Engineer: The target is an integrase from Burkholderiaceae: MGTISVRERKDKSIGYTAQIRLKRGGRVAYTEAKTFDRKQAAAAWIVKREKELARPGGIEAAAQVDPLFSEVIEKYVRESIKKIGRTKAQVLNAVARAPIGEKRCSELGSTDYVDFAKSLDVLPQTASNYMSHIGAVVNVARPAWGYPLSEQALKDARRVLSHLGHTGKSAKRERRVSFAELDLLLEH

The starting minibinder is: SEEERRRLYAALLAMARELERELEERRARWAAAGDPDGNNVPEDEQRATDRILAEYLIIREGLEEMQ

Here is the predicted structure of the unmutated complex.
Amino acid sequence: MGTISVRERKDKSIGYTAQIRLKRGGRVAYTEAKTFDRKQAAAAWIVKREKELARPGGIEAAAQVDPLFSEVIEKYVRESIKKIGRTKAQVLNAVARAPIGEKRCSELGSTDYVDFAKSLDVLPQTASNYMSHIGAVVNVARPAWGYPLSEQALKDARRVLSHLGHTGKSAKRERRVSFAELDLLLEH
Amino acid sequence: SEEERRRLYAALLAMARELERELEERRARWAAAGDPDGNNVPEDEQRATDRILAEYLIIREGLEEMQ
Repeated sequence: MGTISVRERKDKSIGYTAQIRLKRGGRVAYTEAKTFDRKQAAAAWIVKREKELARPGGIEAAAQVDPLFSEVIEKYVRESIKKIGRTKAQVLNAVARAPIGEKRCSELGSTDYVDFAKSLDVLPQTASNYMSHIGAVVNVARPAWGYPLSEQALKDARRVLSHLGHTGKSAKRERRVSFAELDLLLEH
Repeated sequence: SEEERRRLYAALLAMARELERELEERRARWAAAGDPDGNNVPEDEQRATDRILAEYLIIREGLEEMQ
């Protein structure tokens, strides 16, 4: 049965570390630990994770969960609360259909994100919005589902795109869509 | 025990409802500011919201497993 320990972090926040230890024949056959902001999340994770590991082949499968990025995006859109904005959903569907969506989570490096953003051929602020929505998927999927998505690869990609001028500025400098651009969008 | 499971289930459900309300409130503030998709939310606020959503999903999945 999993246990929860309480730790104070350096910034004075409280962390709740869940630990799972499974024994086979009196020996520890599997161990896993994860830290949460809330005790309830730690407890819920233990319940779910122990059931996953108890299924036939569950321990052996635990280290092999590495879905396609498109599958992660689809799960994010489906599993988020019903208030995902329509535009955000359209952005994420486009990401899932692009070549980057055909890669497994563990295969995604900074160049994949950079190449995707460059392929959009959009204004810098629009590219920034795409990258922000990808970031939300990564930030949720790693702690919620344990998928092997690199936060550093995404940070590096955003830094490169900013230096190259492919991503842009905040809402106070938000680009207004021209009537000509709007007409082109509406023709389809 | 069943009593312990019932208490845990109630605690998880209460927290899930609290987190759902917080997420809805954040999204409502973004919409009121003309940014319903959160495109211009400061990065620190975006990260905090993502952490709330991640833990909400963990709790929801735990509730499902307790059936």

Analyst: All structures and outcomes here are model predictions, untested by experiment.

Engineer: What about alanine in place of the binder's Glu24, which grazes target Ile81, and lysine in place of Glu61, which salt-bridges target Lys48 and hydrogen-bonds to Trp145?

Analyst: This mutant is expected to be a much weaker binder. Lys61 still touches target Lys48 but loses both polar bonds, and probably repels it. The starting sequence remains the working design.

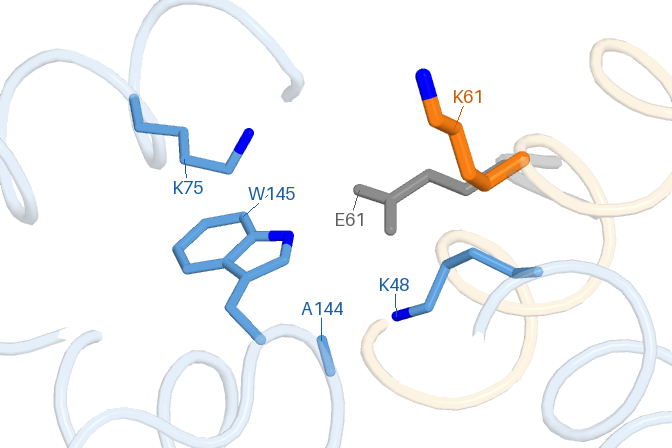
Lysine in place of Glu61 near target Lys48 and Trp145, with the old side chain gray, the new orange and target residues blue. The close-ups each come from a single predicted structure, whose polar contacts are dashed; some don't hold up in repeat predictions, and the text doesn't count them.

Engineer: And methionine in place of Gln46, which brushes target Ala136, with aspartate in place of Glu65, which rests against target Lys48 and Lys51?

Analyst: A weaker binder is expected. Met46 finds no steady partner. Asp65 keeps target Lys51, adding a backbone hydrogen bond, but seems too short for Lys48.

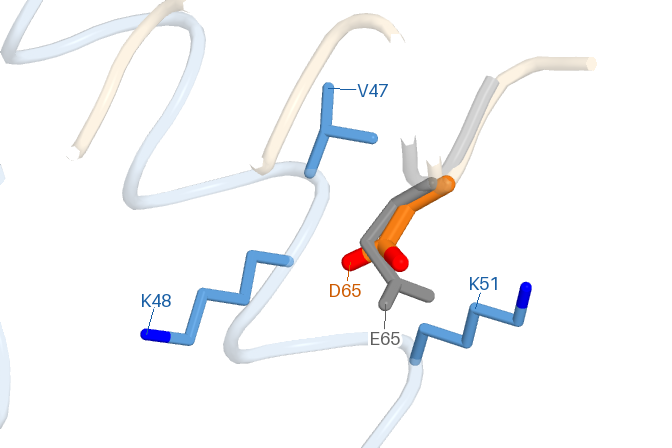
Aspartate in place of Glu65, with target Val47, Lys48 and Lys51.

Engineer: Suppose glutamine in place of Glu24, beside target Ile81, accompanies lysine in place of Glu61, the partner of target Lys48?

Analyst: That should bind much more weakly. Gln24 still grazes target Ile81, while Lys61 has no stable contact. The charge reversal shared with the first mutant is the likelier cause, though position 24 changes in both.

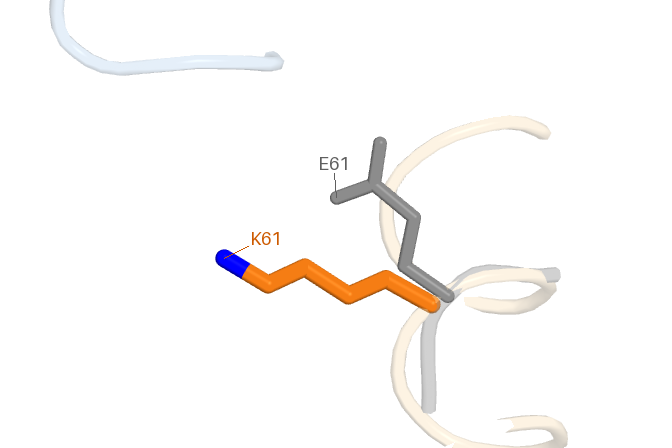
Lysine in place of Glu61, with the old binder overlaid on the new pose.

Engineer: How about valine in place of Leu12, which contacts target Gln40 and Ala44, and valine in place of Ile52, which skims target Arg38?

Analyst: The prediction is a much weaker binder. Val52 still skims Arg38, but Val12 hardly reaches its partners, and binder Ile58 and Ile59 lose target Ala44. Shorter side chains may loosen this patch.

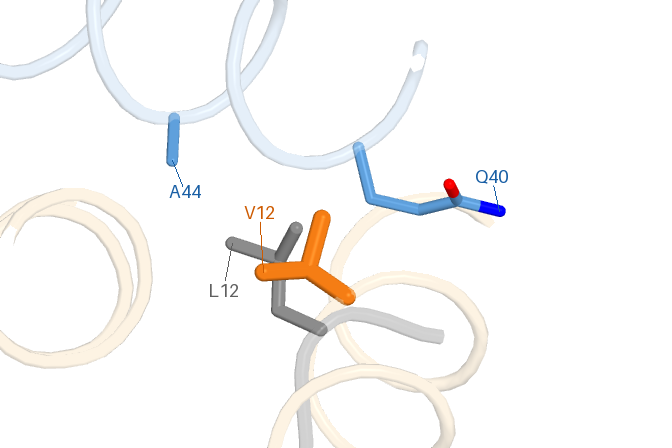
Valine in place of Leu12, with target Gln40 and Ala44.

Engineer: What of histidine in place of Gln46, near target Ala136, and glutamine in place of Ile58, nestled among target Phe36, Ala41, Ala44, Trp45 and Ala144?

Analyst: Expect a much weaker binder. His46 has no lasting contact, and Gln58 retains only the aromatic residues. A polar amide probably suits this hydrophobic pocket poorly.

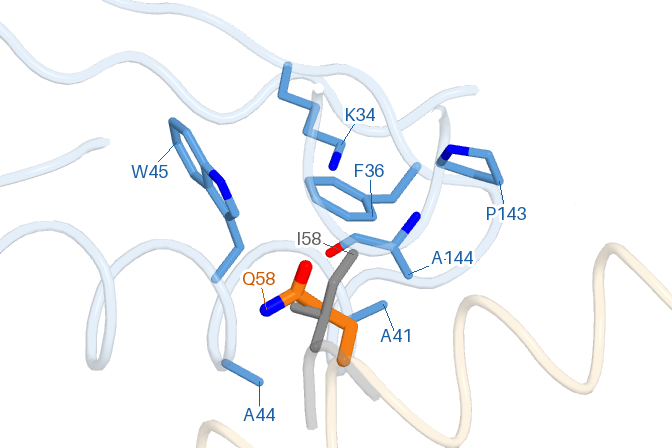
Glutamine in place of Ile58, with target Phe36, Ala41, Ala44, Trp45 and Ala144.

Engineer: Take valine in place of Leu19, which touches target Arg38, and aspartate in place of Glu55, which salt-bridges that arginine and hydrogen-bonds to the backbone of target Asp37 and Arg38.

Analyst: Predicted binding is far weaker, and the mutant cannot be placed reliably. Aspartate keeps the charge but may lack the reach for those bonds; the smaller valine could also contribute.

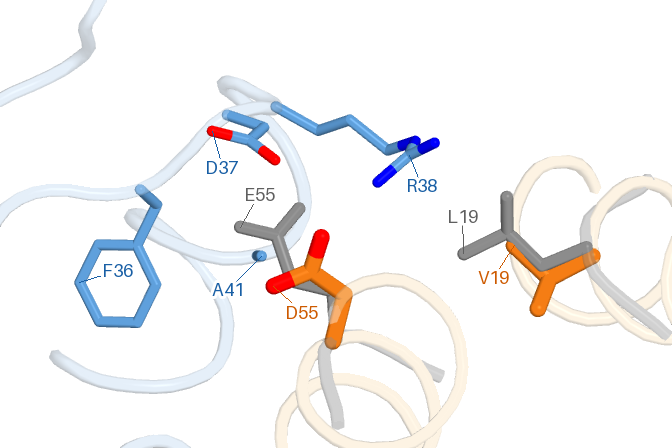
Aspartate in place of Glu55 and valine in place of Leu19, overlaid on the earlier pose near target Asp37 and Arg38.

Engineer: And valine in place of Ile52, at the edge of target Arg38, plus lysine in place of Glu55, its salt-bridge partner?

Analyst: This is expected to be a much weaker binder, with no dependable placement. Lysine cannot accept hydrogen bonds from the target backbone and would presumably repel Arg38.

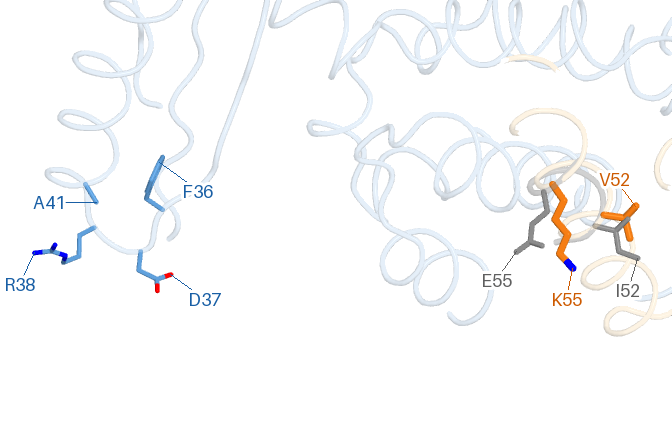
Lysine in place of Glu55 and valine in place of Ile52, near target Asp37 and Arg38.

Engineer: Consider glutamate in place of Asp50, which touches target Ala136 and Val140 and hydrogen-bonds to Asn139, with aspartate in place of Glu65, beside target Lys48 and Lys51.

Analyst: Much weaker binding is predicted. The binder shifts: Glu50 pairs with target Arg173 and touches Val177, while Asp65 only brushes Lys48. The original site may need aspartate's compact shape.

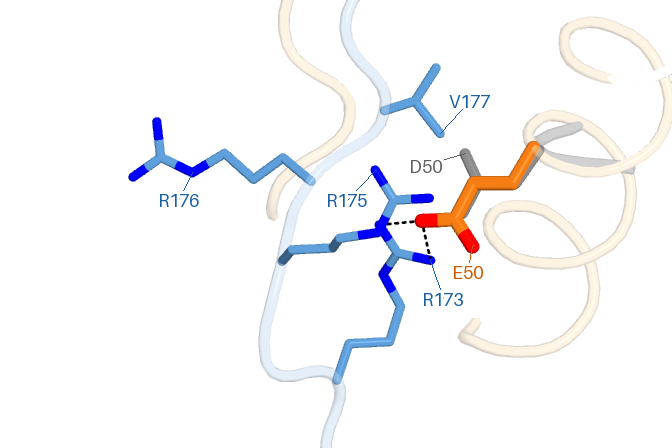
Glutamate in place of Asp50 near target Arg173 and Val177, with the old binder overlaid on the new pose.

Engineer: What about aspartate in place of Leu19, against target Arg38, and valine in place of Asp50, bonded to target Asn139?

Analyst: The expectation is a much weaker binder, its position uncertain. Valine's side chain cannot hydrogen-bond, and aspartate removes hydrophobic bulk; either could matter.

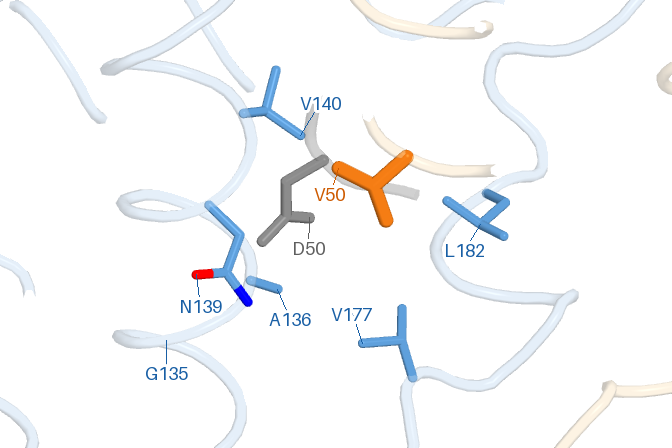
Valine in place of Asp50, with target Ala136, Asn139 and Val140.

Engineer: Or isoleucine in place of Asp50, the partner of target Asn139, and arginine in place of Leu57, which lies against target Glu79 and Trp145?

Analyst: That is expected to bind more weakly. The binder moves, with Ile50 meeting target Val177 and Arg57 touching Leu185 and salt-bridging Glu181. Every Asp50 replacement accompanies a shifted or uncertain pose, suggesting aspartate helps position the binder.

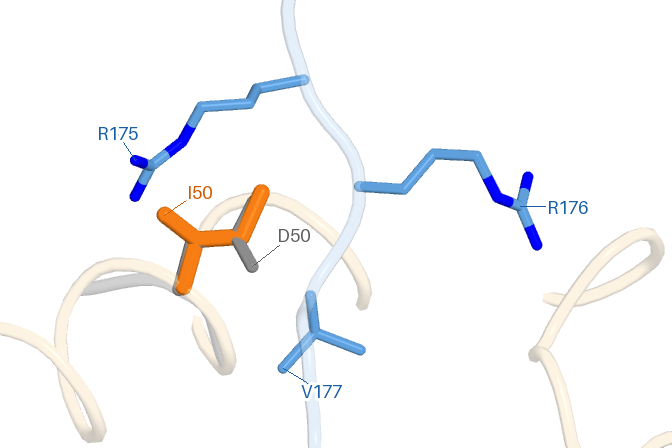
Isoleucine in place of Asp50 near target Val177, with the old binder overlaid on the new pose.

Engineer: How about leucine in place of Met15, touching target Arg38 and Gln40, and asparagine in place of the binder's Asp37, which contacts target Gly85, Thr87 and Lys88 and hydrogen-bonds to that lysine's backbone?

Analyst: A much weaker binder is predicted, with no trustworthy arrangement. This binder loop may need its negative charge near target Lys88, though the leucine cannot be excluded.

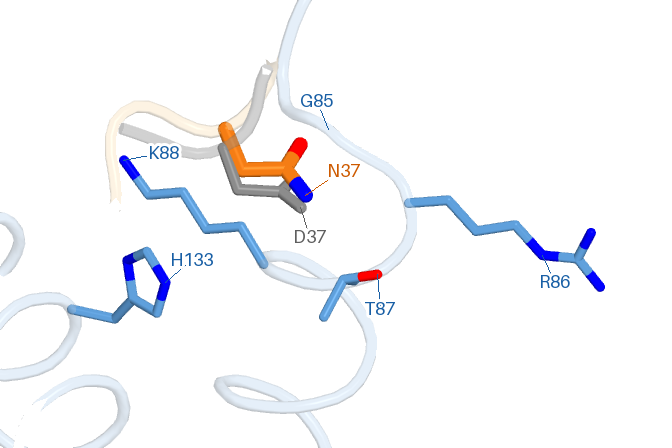
Asparagine in place of binder Asp37, overlaid on the earlier pose near target Gly85, Thr87 and Lys88.

Engineer: And glutamine in place of Arg47, which grazes target Asn139, with valine in place of Ile58, in the target's Phe36 and Trp45 pocket?

Analyst: This mutant is expected to be a stronger binder, and becomes the working design. Gln47 still grazes Asn139, Val58 keeps the pocket contacts, and binder Leu57 gains target Ala144. A smaller hydrophobic residue may fit more comfortably, but neither mutation is isolated.

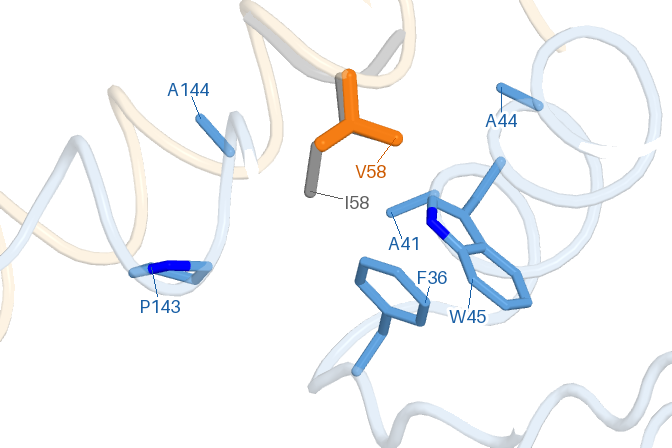
Valine in place of Ile58, with target Phe36, Trp45 and Ala144.

Engineer: What of glycine in place of Glu20, now against target Ile81, and leucine in place of Ala54, against target Val140 and Pro143?

Analyst: Predicted binding is weaker. The pose shifts, Gly20 loses contact, and Leu54 meets target Ala144 instead. Leucine may crowd this spot, and glycine may destabilize the binder's helix.

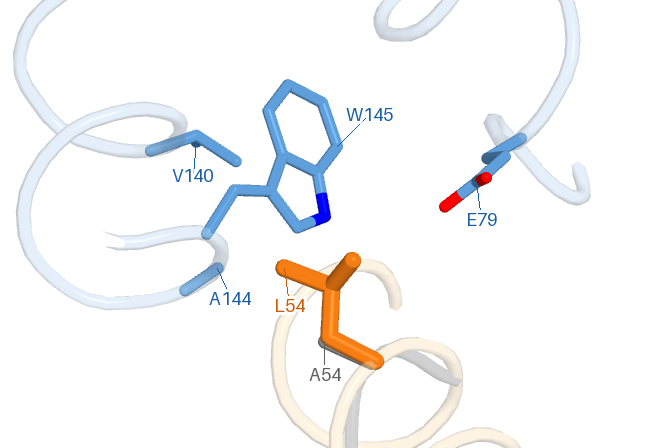
Leucine in place of Ala54 near target Val140 and Ala144, with the old binder overlaid on the new pose.

Engineer: Take threonine in place of Glu24, now touching target Lys82, and methionine in place of Leu57, touching target Glu79, Ala144 and Trp145.

Analyst: Expect a much weaker binder. Thr24 loses contact, Met57 trades target Ala144 for Ser80 and Val140, and binder Arg60 loses its salt bridge to Glu79. These changes don't clearly explain so large a drop.

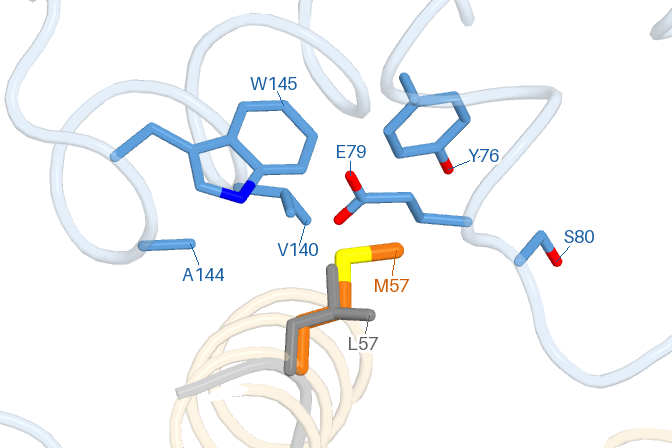
Methionine in place of Leu57, with target Glu79, Ser80, Val140 and Trp145.

Engineer: And alanine in place of Asn39, which touches target Asn129 and hydrogen-bonds to His133, with glutamine in place of Glu55, which grips target Arg38?

Analyst: That should be a much weaker binder, and its placement is unresolved. Glutamine keeps the length but not the charge. Alongside the aspartate and lysine mutants, this suggests position 55 needs both, although each carries another mutation.

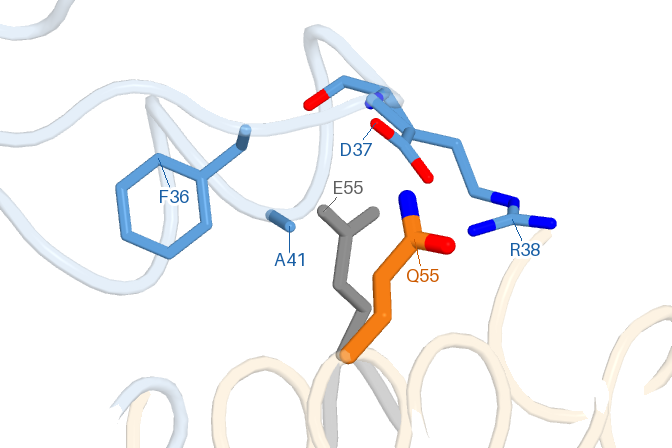
Glutamine in place of Glu55, overlaid on the earlier pose near target Asp37 and Arg38.

Engineer: What about valine in place of Asn39, beside target Asn129 and His133, and lysine in place of Arg60, salt-bridged to target Glu79?

Analyst: A stronger binder is expected, so both mutations join the working design. Val39 contacts target Asn129 and Ser132, binder Asp37 gains His133, and Lys60 has no steady partner. Better loop packing may outweigh the lost polar bonds.

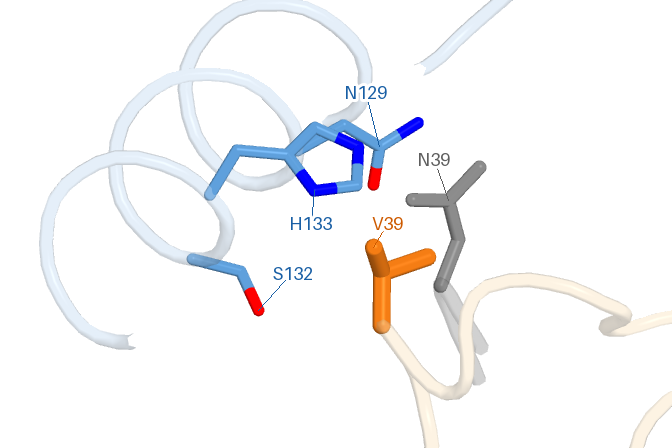
Valine in place of Asn39, with target Asn129, Ser132 and His133.

Engineer: How about valine in place of Glu20, against target Ile81, and threonine in place of Gln46, now hydrogen-bonded to target Ser132?

Analyst: The prediction is much weaker binding, without a reliable pose. Threonine may fall short of Ser132, and both newcomers branch near the backbone, which helices tend to disfavor.

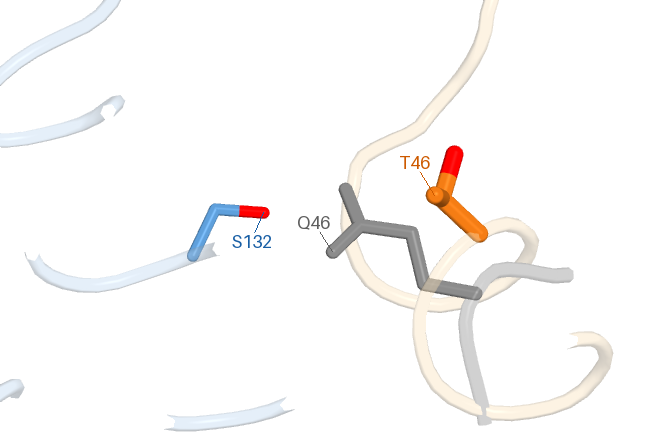
Threonine in place of Gln46, overlaid on the earlier pose near target Ser132.

Engineer: And glutamate in place of Met15, touching target Gln40, with phenylalanine in place of Leu53, against target Tyr76 and Val140?

Analyst: This is expected to be a stronger binder, and becomes the working design. Glu15 keeps target Gln40 and salt-bridges Arg38, while Phe53 keeps its partners and adds Ser80. Charge pairing and fuller packing could both help.

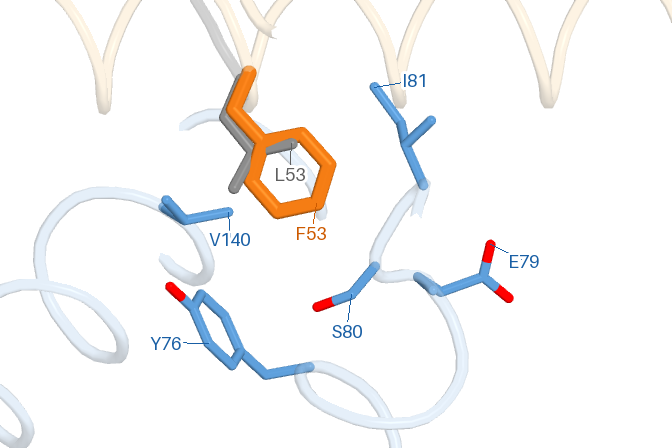
Phenylalanine in place of Leu53, with target Tyr76, Ser80 and Val140.

Engineer: Which design is best overall?

Analyst: That last one, carrying Glu15, Val39, Gln47, Phe53, Val58 and Lys60. It is expected to be a much stronger binder than the start, with a confidently modelled interface: SEEERRRLYAALLAEARELERELEERRARWAAAGDPDGVNVPEDEQQATDRIFAEYLVIKEGLEEMQ

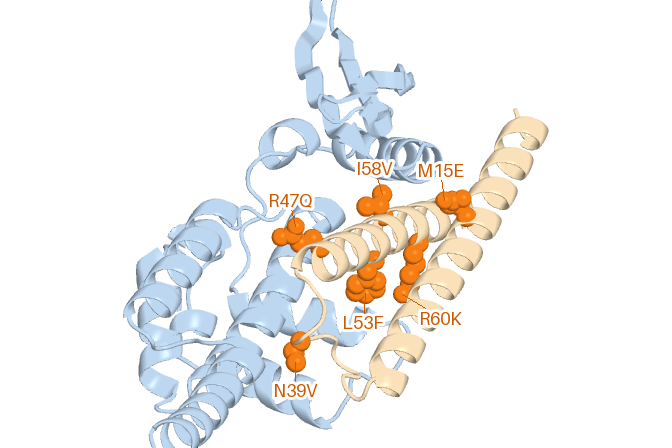
The final complex, target pale blue and binder pale orange, with changed side chains as orange spheres.

Engineer: What does this target want from a binder?

Analyst: Mutations come in pairs, so individual preferences are inferences. The predictions favor a hydrophobic center on the binder: Val58 by target Phe36 and Trp45, Phe53 by Tyr76, Leu57 by Trp145, Leu12 by Ala44, and a small Ala54 by Val140, with Val39 adding loop packing.

Around it they favor binder acids of the appropriate length: Glu55 and Glu15 for target Arg38, Glu61 for Lys48, Glu65 for Lys48 and Lys51, Asp50 for Asn139, and Asp37 for Lys88. They disfavor lysine at binder positions 55 and 61, resizing or neutralizing Asp50 and Glu55, shortening Leu12, bulk at 54, and a polar side chain at 58.